# Editing a nanobody against TonB

A lysine on a strand of TonB offers a binder two kinds of grip: a long side chain to lean against and a backbone open to hydrogen bonding. The target here is TonB from an unclassified Arsenophonus, possibly just one domain of it, and the binder is a nanobody.

Target sequence: MSKLASDDHVGVNNNQQTNQIASSSIAIDGPRALRIQHPDYPDRARKLGKEGYVNVLYDIDENGRVVNLEVVDSSPRGLFEREVKRAMNRWYYEKIPAKGLKKTFLFKIDGSINLS

Starting nanobody: QVQLVESGGGSVQAGGSLRLSCAASGRRISVYDMAWFRQAPGKERENVAVISWSGGSTYYAESVKGRFTISRDNAKNTVYLQMNSLKPEDTAVYYCAAQFLPSPNYNNPSGWDYWGQGTQVTVSS

A model of the two together, with the target as the first chain:
Amino acid sequence: MSKLASDDHVGVNNNQQTNQIASSSIAIDGPRALRIQHPDYPDRARKLGKEGYVNVLYDIDENGRVVNLEVVDSSPRGLFEREVKRAMNRWYYEKIPAKGLKKTFLFKIDGSINLS
Amino acid sequence: QVQLVESGGGSVQAGGSLRLSCAASGRRISVYDMAWFRQAPGKERENVAVISWSGGSTYYAESVKGRFTISRDNAKNTVYLQMNSLKPEDTAVYYCAAQFLPSPNYNNPSGWDYWGQGTQVTVSS
């Protein structure tokens, strides 16, 4: 279920409740993701057996595009960030501006990339 | 990596006040929700207070509501816990914690990404 948008906490942010999430809620309306591409697993990371994460902060502009994308933390550094940026630059949201959105990408050896 | 260091603990008589500080380094705390937890001997660690990364929302455990105030100063990269009207049952090690993504259950310690090493607070009768 991790193809997705912002609300799936697949083993991810350490404060897991069994309750999910998500854009699922809730009180404050924000833009919904309309088209999400997952990052590719970097070939070097896959070949070396490396797993990791990337945490990002970003905004959505009036055209539904990701802007002001910042990698605020990652591990290992330098390994996964490019693929995350490449994927997020192709994301598309409802045309409702929003600031301060966060996402965690988990890169696991089984080839899956988990969004939370 | 975020490193968190608590200070300000100590001994105080019941009814007194203490102010705890949590200095952060490595990353700016403006992108993290911040919390205080405490753990008394023989008990599980419990959430005491949370302040959102935007500063717009706070949460307090019922046992401390009205007596404790969490605040943050992003310019100093520091979070505070003002503890007033202290009671002997407030005796515990107090921990500062940070999370990047919001937690659905603040009281679950596994949802918090970074932790300090703690500072002791002792309240005597």

Numbering runs sequentially along each chain, not by an antibody scheme. All structures and binding effects here are computed, and none is measured in a laboratory.

That lysine is target Lys102. Initially, binder Trp53, Phe100 and Leu101 rest against it, while Val31 and Phe100 form backbone hydrogen bonds with it. Binder Arg27 and Tyr114 engage target Asp73, and binder Arg28 pairs with target Glu70. Every edit is to the nanobody, and each mutant is compared with the parent, the best design so far.

## Ser110Asn and Asp113Glu

Does Ser110Asn with Asp113Glu weaken or strengthen association with TonB?

Prediction: It does neither, so the parent stays. Neither CDR3 position holds a steady target contact before or after. The pose shifts and binder Val31 meets target Val72, without evident benefit.

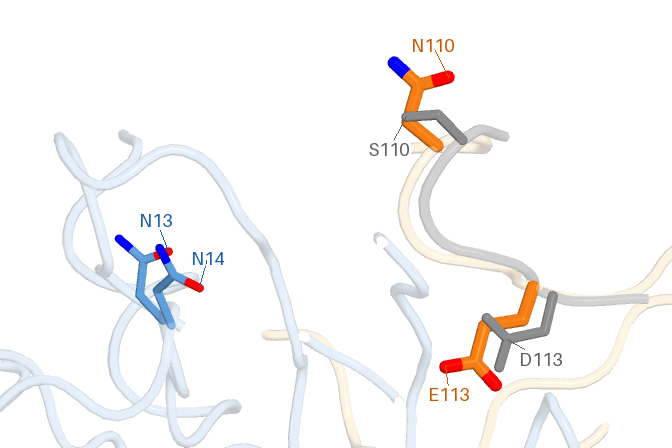
Ser110Asn and Asp113Glu, with old side chains gray, new ones orange, and target Asn13 and Asn14 blue. Throughout, dashed lines are the polar contacts of just the one model drawn; the text counts only contacts that most of the models share.

## Asp113Tyr

What does Asp113Tyr mean for target engagement?

Prediction: Probably no change. Although the binder moves, the aromatic ring finds no more of a partner than the aspartate does.

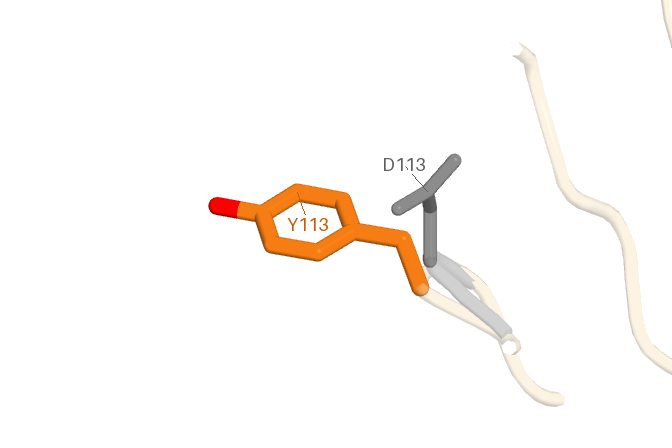
Asp113Tyr, with the parent laid onto the new pose and no target residue near enough to draw.

## Leu101Thr

Is Leu101Thr a gain or a loss for binding?

Prediction: Seemingly a loss. In CDR3, leucine lies against target Lys102, Thr104 and Ser116, whereas the mutant cannot be placed confidently. The shorter, more polar threonine likely covers too little of this surface.

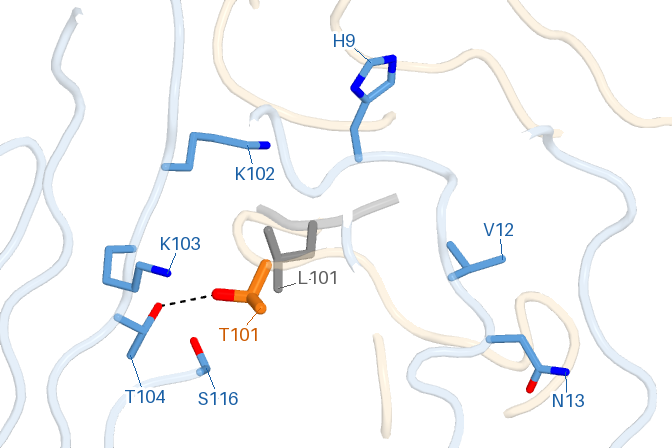
Leu101Thr beside target Lys102, Thr104 and Ser116.

## Asp113Val

Does Asp113Val weaken or strengthen the association?

Prediction: It does neither. Valine makes no lasting contact, though the shifted pose brings binder Val31 against target Val72. Position 113 appears indifferent to acidic, aromatic and aliphatic side chains.

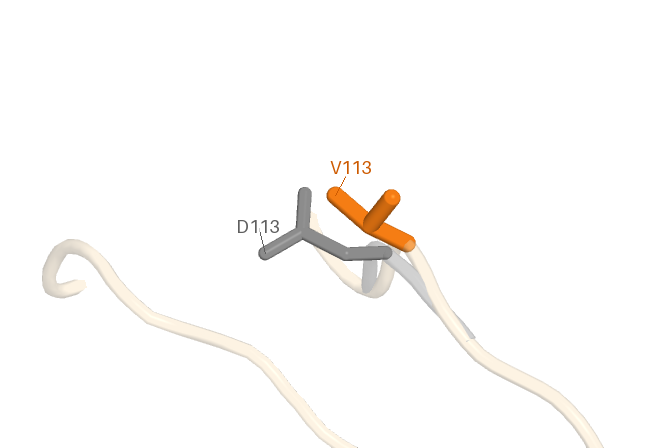
Asp113Val, with the parent overlaid on the new pose and no target residue within drawing range.

## Gln99Arg and Gly111Asn

How do Gln99Arg and Gly111Asn affect engagement?

Prediction: Probably no change. The pose moves, but neither CDR3 position engages TonB consistently in either design, so the added positive charge has no steady partner there.

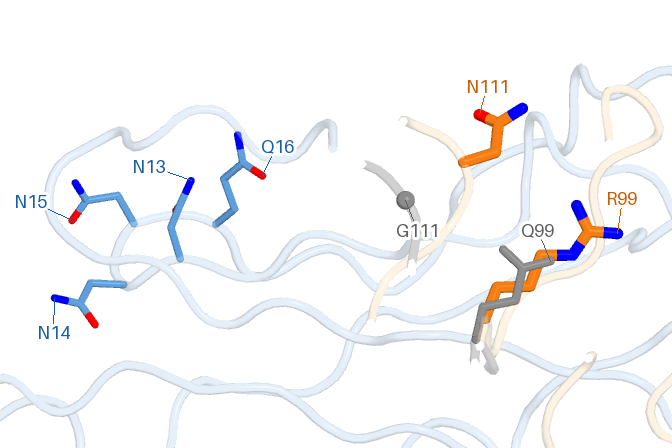
Gln99Arg and Gly111Asn with target Asn13, Asn14, Asn15 and Gln16.

## Tyr32Lys

Would Tyr32Lys be a gain or a loss for binding?

Prediction: Seemingly a loss. This CDR1 tyrosine only grazes target Asp73 and Lys102, yet the mutant has no reliable pose. Such light contacts explain little. Perhaps the ring supports the binder's loops, or a positive charge sits poorly near target Lys102.

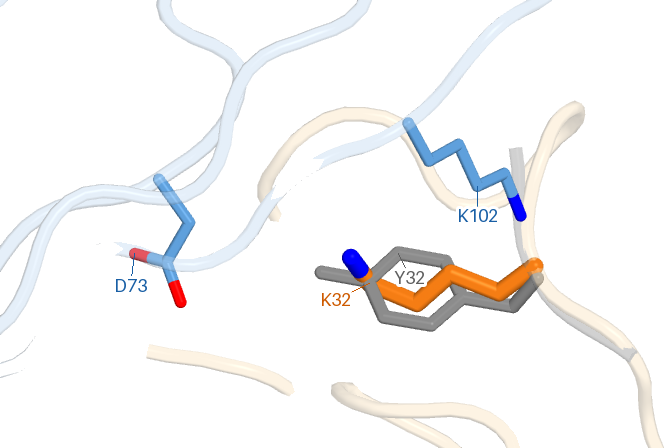
Tyr32Lys laid onto the parent's pose, near target Asp73 and Lys102.

## Leu101Ala and Ser103Val

Does Leu101Ala with Ser103Val weaken or strengthen binding?

Prediction: It weakens it, and the binder's placement becomes uncertain. Alanine lacks most of the carbon that leucine lays on target Lys102, Thr104 and Ser116. Since binder Ser103 has no regular contact to lose, the trimmed leucine is the likelier cause, though the edits are not separated.

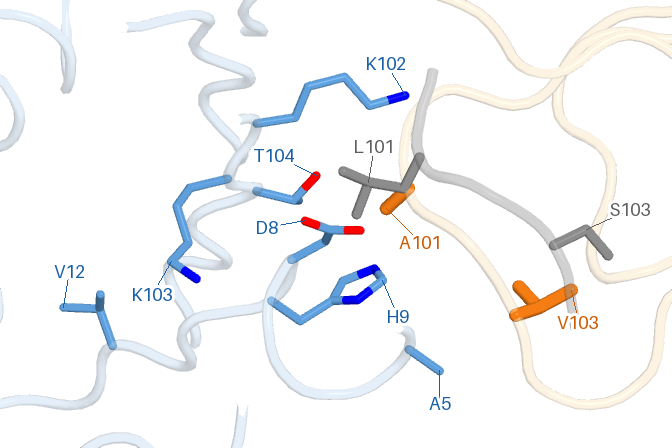
Leu101Ala and Ser103Val with target His9, Lys102, Lys103 and Thr104.

## Phe100Asp and Asn105Gln

What follows for engagement from Phe100Asp and Asn105Gln?

Prediction: Probably weaker engagement, with no dependable pose. In CDR3, Phe100 sits against target Asn55, Val72 and Lys102, while binder Asn105 has no stable contact. Putting a small charged group in the ring's place plausibly costs both packing and hydration.

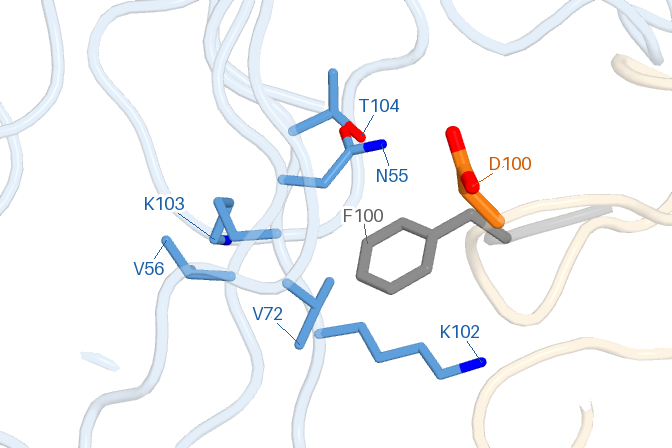
Phe100Asp laid onto the parent's pose, among target Asn55, Val72 and Lys102.

## Val31Thr and Phe100Leu

Is Val31Thr with Phe100Leu a gain or a loss?

Prediction: Seemingly a loss. Both original residues form backbone hydrogen bonds with target Lys102. Their replacements could in principle do so too, but no convincing pose emerges. Leucine may lack the ring's breadth, or threonine's polarity may be unwelcome in CDR1.

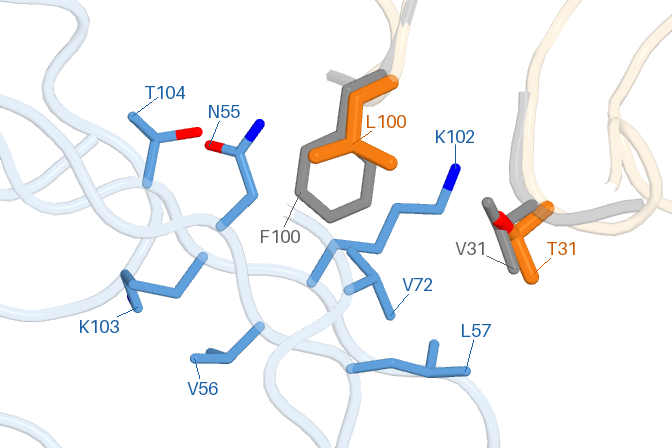
Val31Thr and Phe100Leu laid onto the parent's pose, with target Asn55, Leu57, Val72 and Lys102.

## Phe100Leu and Ser103Asp

Does Phe100Leu with Ser103Asp weaken or strengthen the association?

Prediction: It weakens it, again leaving the pose in doubt. Binder Ser103 has no steady partner, although the new charge could matter. The shared Phe100Leu suggests that hydrophobicity alone is insufficient against target Asn55, Val72 and Lys102.

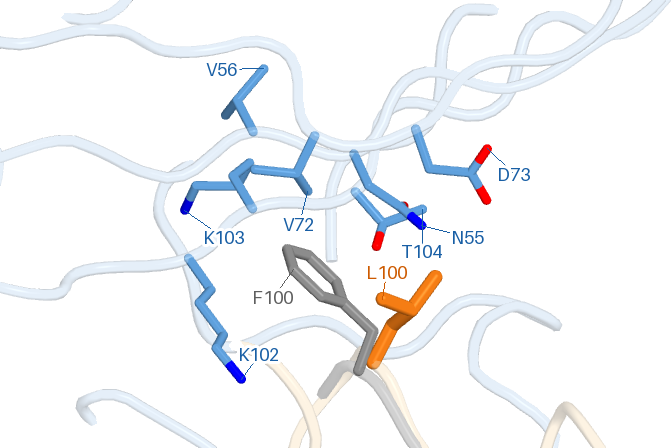
Phe100Leu overlaid on the parent's pose, with target Asn55, Val72 and Lys102.

## Asn105Thr and Gly111Thr

What is the consequence of Asn105Thr and Gly111Thr for engagement?

Prediction: Probably no change. Neither original residue holds on to TonB. In the shifted pose, binder Thr111 brushes target Lys3, apparently too lightly to matter.

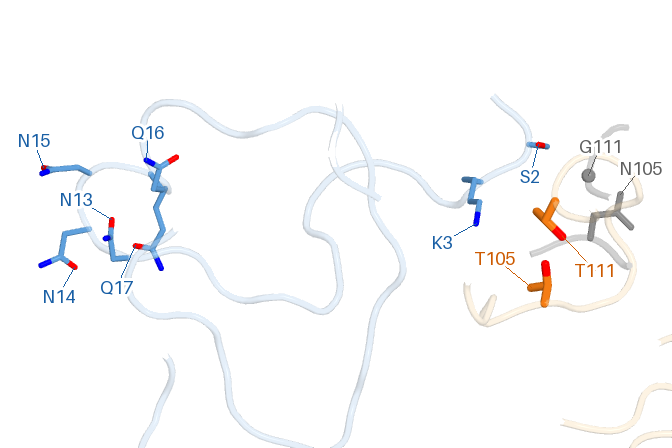
Asn105Thr and Gly111Thr with target Lys3 and Asn13 through Gln17.

## Phe100Ser and Pro102Asn

Does binding gain or lose from Phe100Ser with Pro102Asn?

Prediction: It seemingly loses, and the mutant cannot be positioned reliably. Serine is probably too small to replace the ring against target Asn55, Val72 and Lys102. Binder Pro102 makes no persistent contact, but replacing it may loosen CDR3.

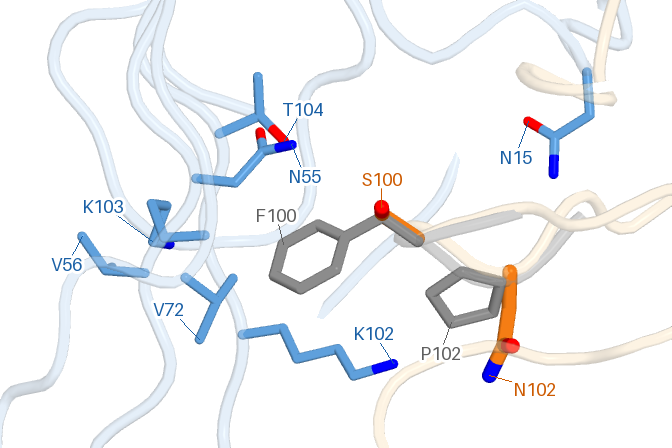
Phe100Ser and Pro102Asn laid onto the parent's pose, near target Asn55, Val72 and Lys102.

## Arg28Leu and Leu101Glu

Does Arg28Leu with Leu101Glu weaken or strengthen binding?

Prediction: It weakens it, with no trustworthy pose, so the starting design remains the parent. Leucine cannot reproduce the CDR1 arginine's salt bridge to target Glu70, and glutamate puts charge where hydrocarbon meets target Lys102 and Thr104. Either could be responsible.

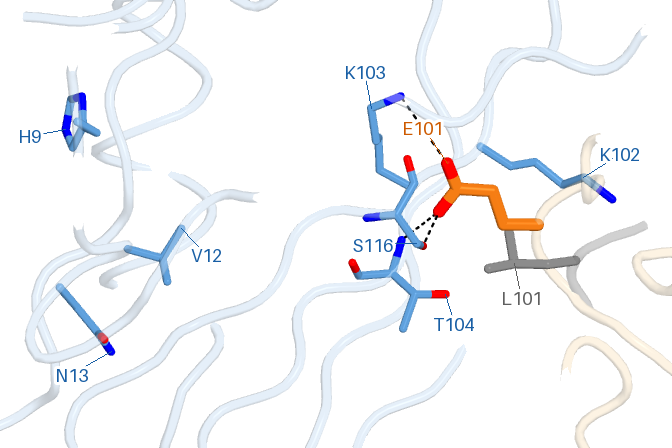
Leu101Glu beside target Lys102, Thr104 and Ser116.

## Arg27Thr and Ser54Val

How does engagement respond to Arg27Thr and Ser54Val?

Prediction: Probably stronger engagement, and this mutant becomes the parent. In CDR1, Arg27 forms a salt bridge with target Asp73 and a hydrogen bond to the target's Val72 backbone. Threonine instead hydrogen-bonds to Asp73. Position 54, in CDR2, has no steady contact either way.

As the pose shifts, binder Val31 settles against target Val72 and binder Tyr114 loses its bond to target Asp73. The compact threonine may allow a better fit, but neither edit is tested alone.

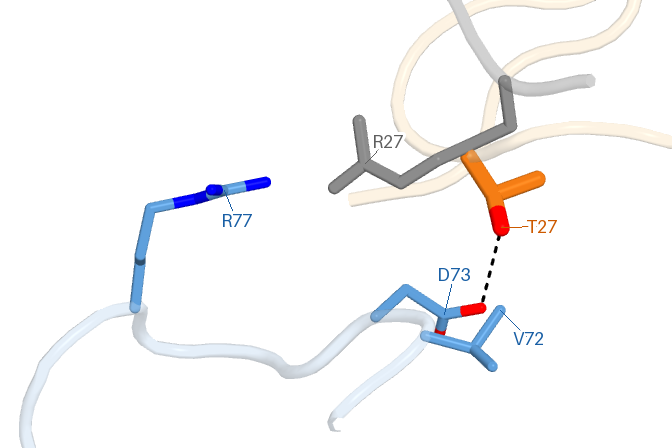
Arg27Thr with target Val72, Asp73 and Arg77.

## Arg28Lys and Leu101Thr

Is Arg28Lys with Leu101Thr a gain or a loss for binding?

Prediction: Seemingly a large loss, so the parent stays. Lysine keeps the salt bridge to target Glu70. The parent's Leu101 now spans target Asp8, His9, Lys102, Lys103 and Thr104, whereas threonine offers only a hydrogen bond to Thr104.

The pose also shifts: binder Thr27 bonds to the target's Val72 backbone, and binder Tyr114 replaces Tyr32 in bonding to target Asp73. Lost packing is the likeliest explanation, since Leu101Thr alone is also predicted to hurt.

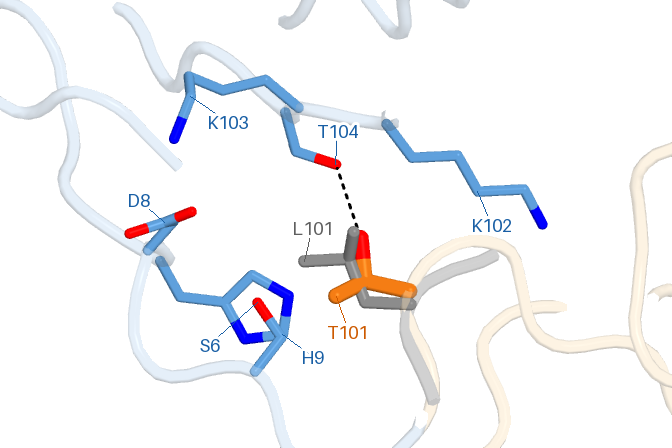
Leu101Thr among target Asp8, His9, Lys102, Lys103 and Thr104.

## Leu101His and Gly111Asp

Does Leu101His with Gly111Asp weaken or strengthen the association?

Prediction: It strengthens it, and both edits carry forward. Histidine retains leucine's packing against target Asp8, His9, Lys102 and Lys103, and hydrogen-bonds to the target's Asp8 backbone and Thr104. Binder Asp111 merely skims target Lys3. Elsewhere, binder Thr27 bonds to the target's Val72 backbone, and binder Tyr114 regains target Asp73.

Histidine plausibly suits this spot by combining bulk with polar ring nitrogens, though the aspartate may contribute.

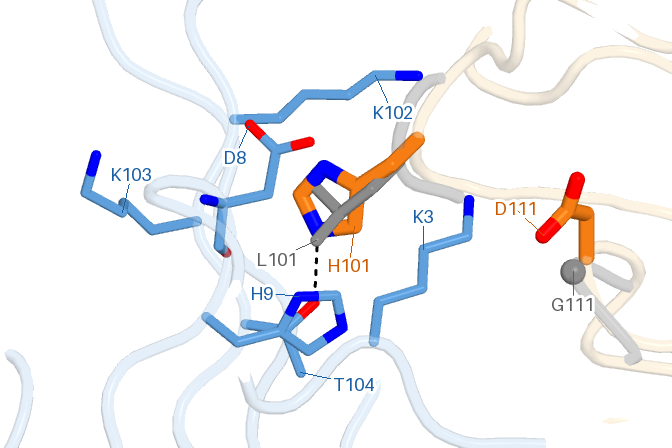
Leu101His and Gly111Asp with target Lys3, Asp8, His9, Lys102 and Thr104.

## Tyr114Phe

What does Tyr114Phe do to target engagement?

Prediction: It probably strengthens it, and the edit is kept. This CDR3 tyrosine hydrogen-bonds to target Tyr53, Asn55 and Asp73, while phenylalanine, lacking the hydroxyl, only grazes Tyr53. However, binder Tyr32 gains a bond to target Asn55, and binder Thr27 trades its bond to the target's Val72 backbone for bonding and packing with Asp73. The hydroxyl may have been competing for partners that these neighbors serve better.

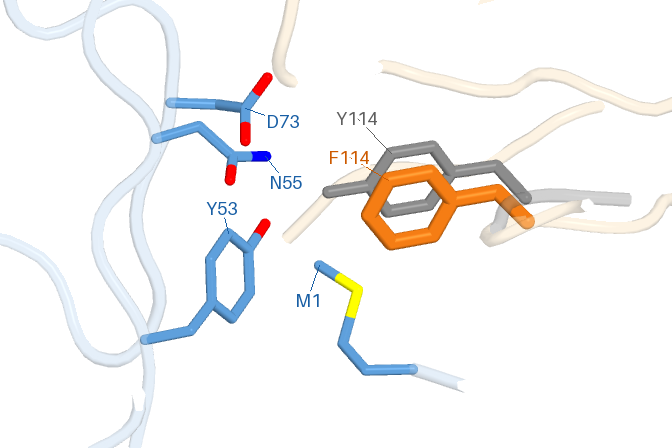
Tyr114Phe with target Tyr53, Asn55 and Asp73.

## What does TonB want from a binder?

The best design carries Arg27Thr, Ser54Val, Leu101His, Gly111Asp and Tyr114Phe. It is predicted to bind far better than the start, with a confidently modelled interface.

Final nanobody: QVQLVESGGGSVQAGGSLRLSCAASGTRISVYDMAWFRQAPGKERENVAVISWVGGSTYYAESVKGRFTISRDNAKNTVYLQMNSLKPEDTAVYYCAAQFHPSPNYNNPSDWDFWGQGTQVTVSS

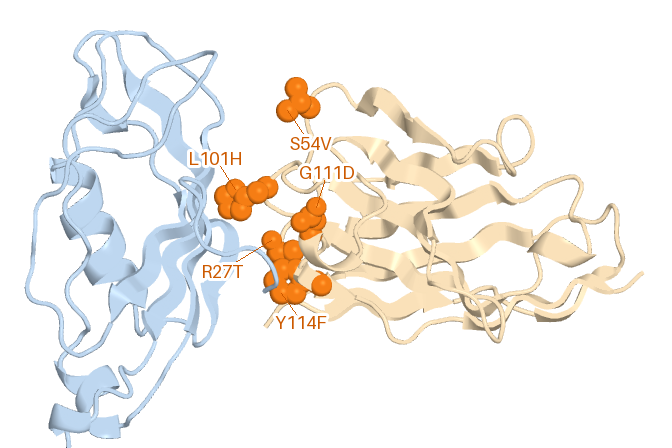
The final complex, with the target pale blue, the binder pale orange and side chains that differ from the start as orange spheres.

The predictions favor two neighboring rings in CDR3. Binder Phe100 covers target Asn55, Val56, Val72 and Lys102, while binder His101 combines packing with hydrogen bonds to target Asp8 and Thr104. Binder Val31 and Trp53 complete the grip around target Lys102.

Around the target's acidic residues, they favor a positive side chain at binder position 28 for Glu70, and the hydroxyls of binder Thr27 and Tyr32 for Asp73, with a hydroxyl-free ring at binder position 114.

They disfavor lysine at 32, small or acidic residues at 101, and loss of the ring at 100, although much of that evidence comes from paired edits. Changes at loosely engaged binder positions such as 99, 110 and 113 are expected to offer little.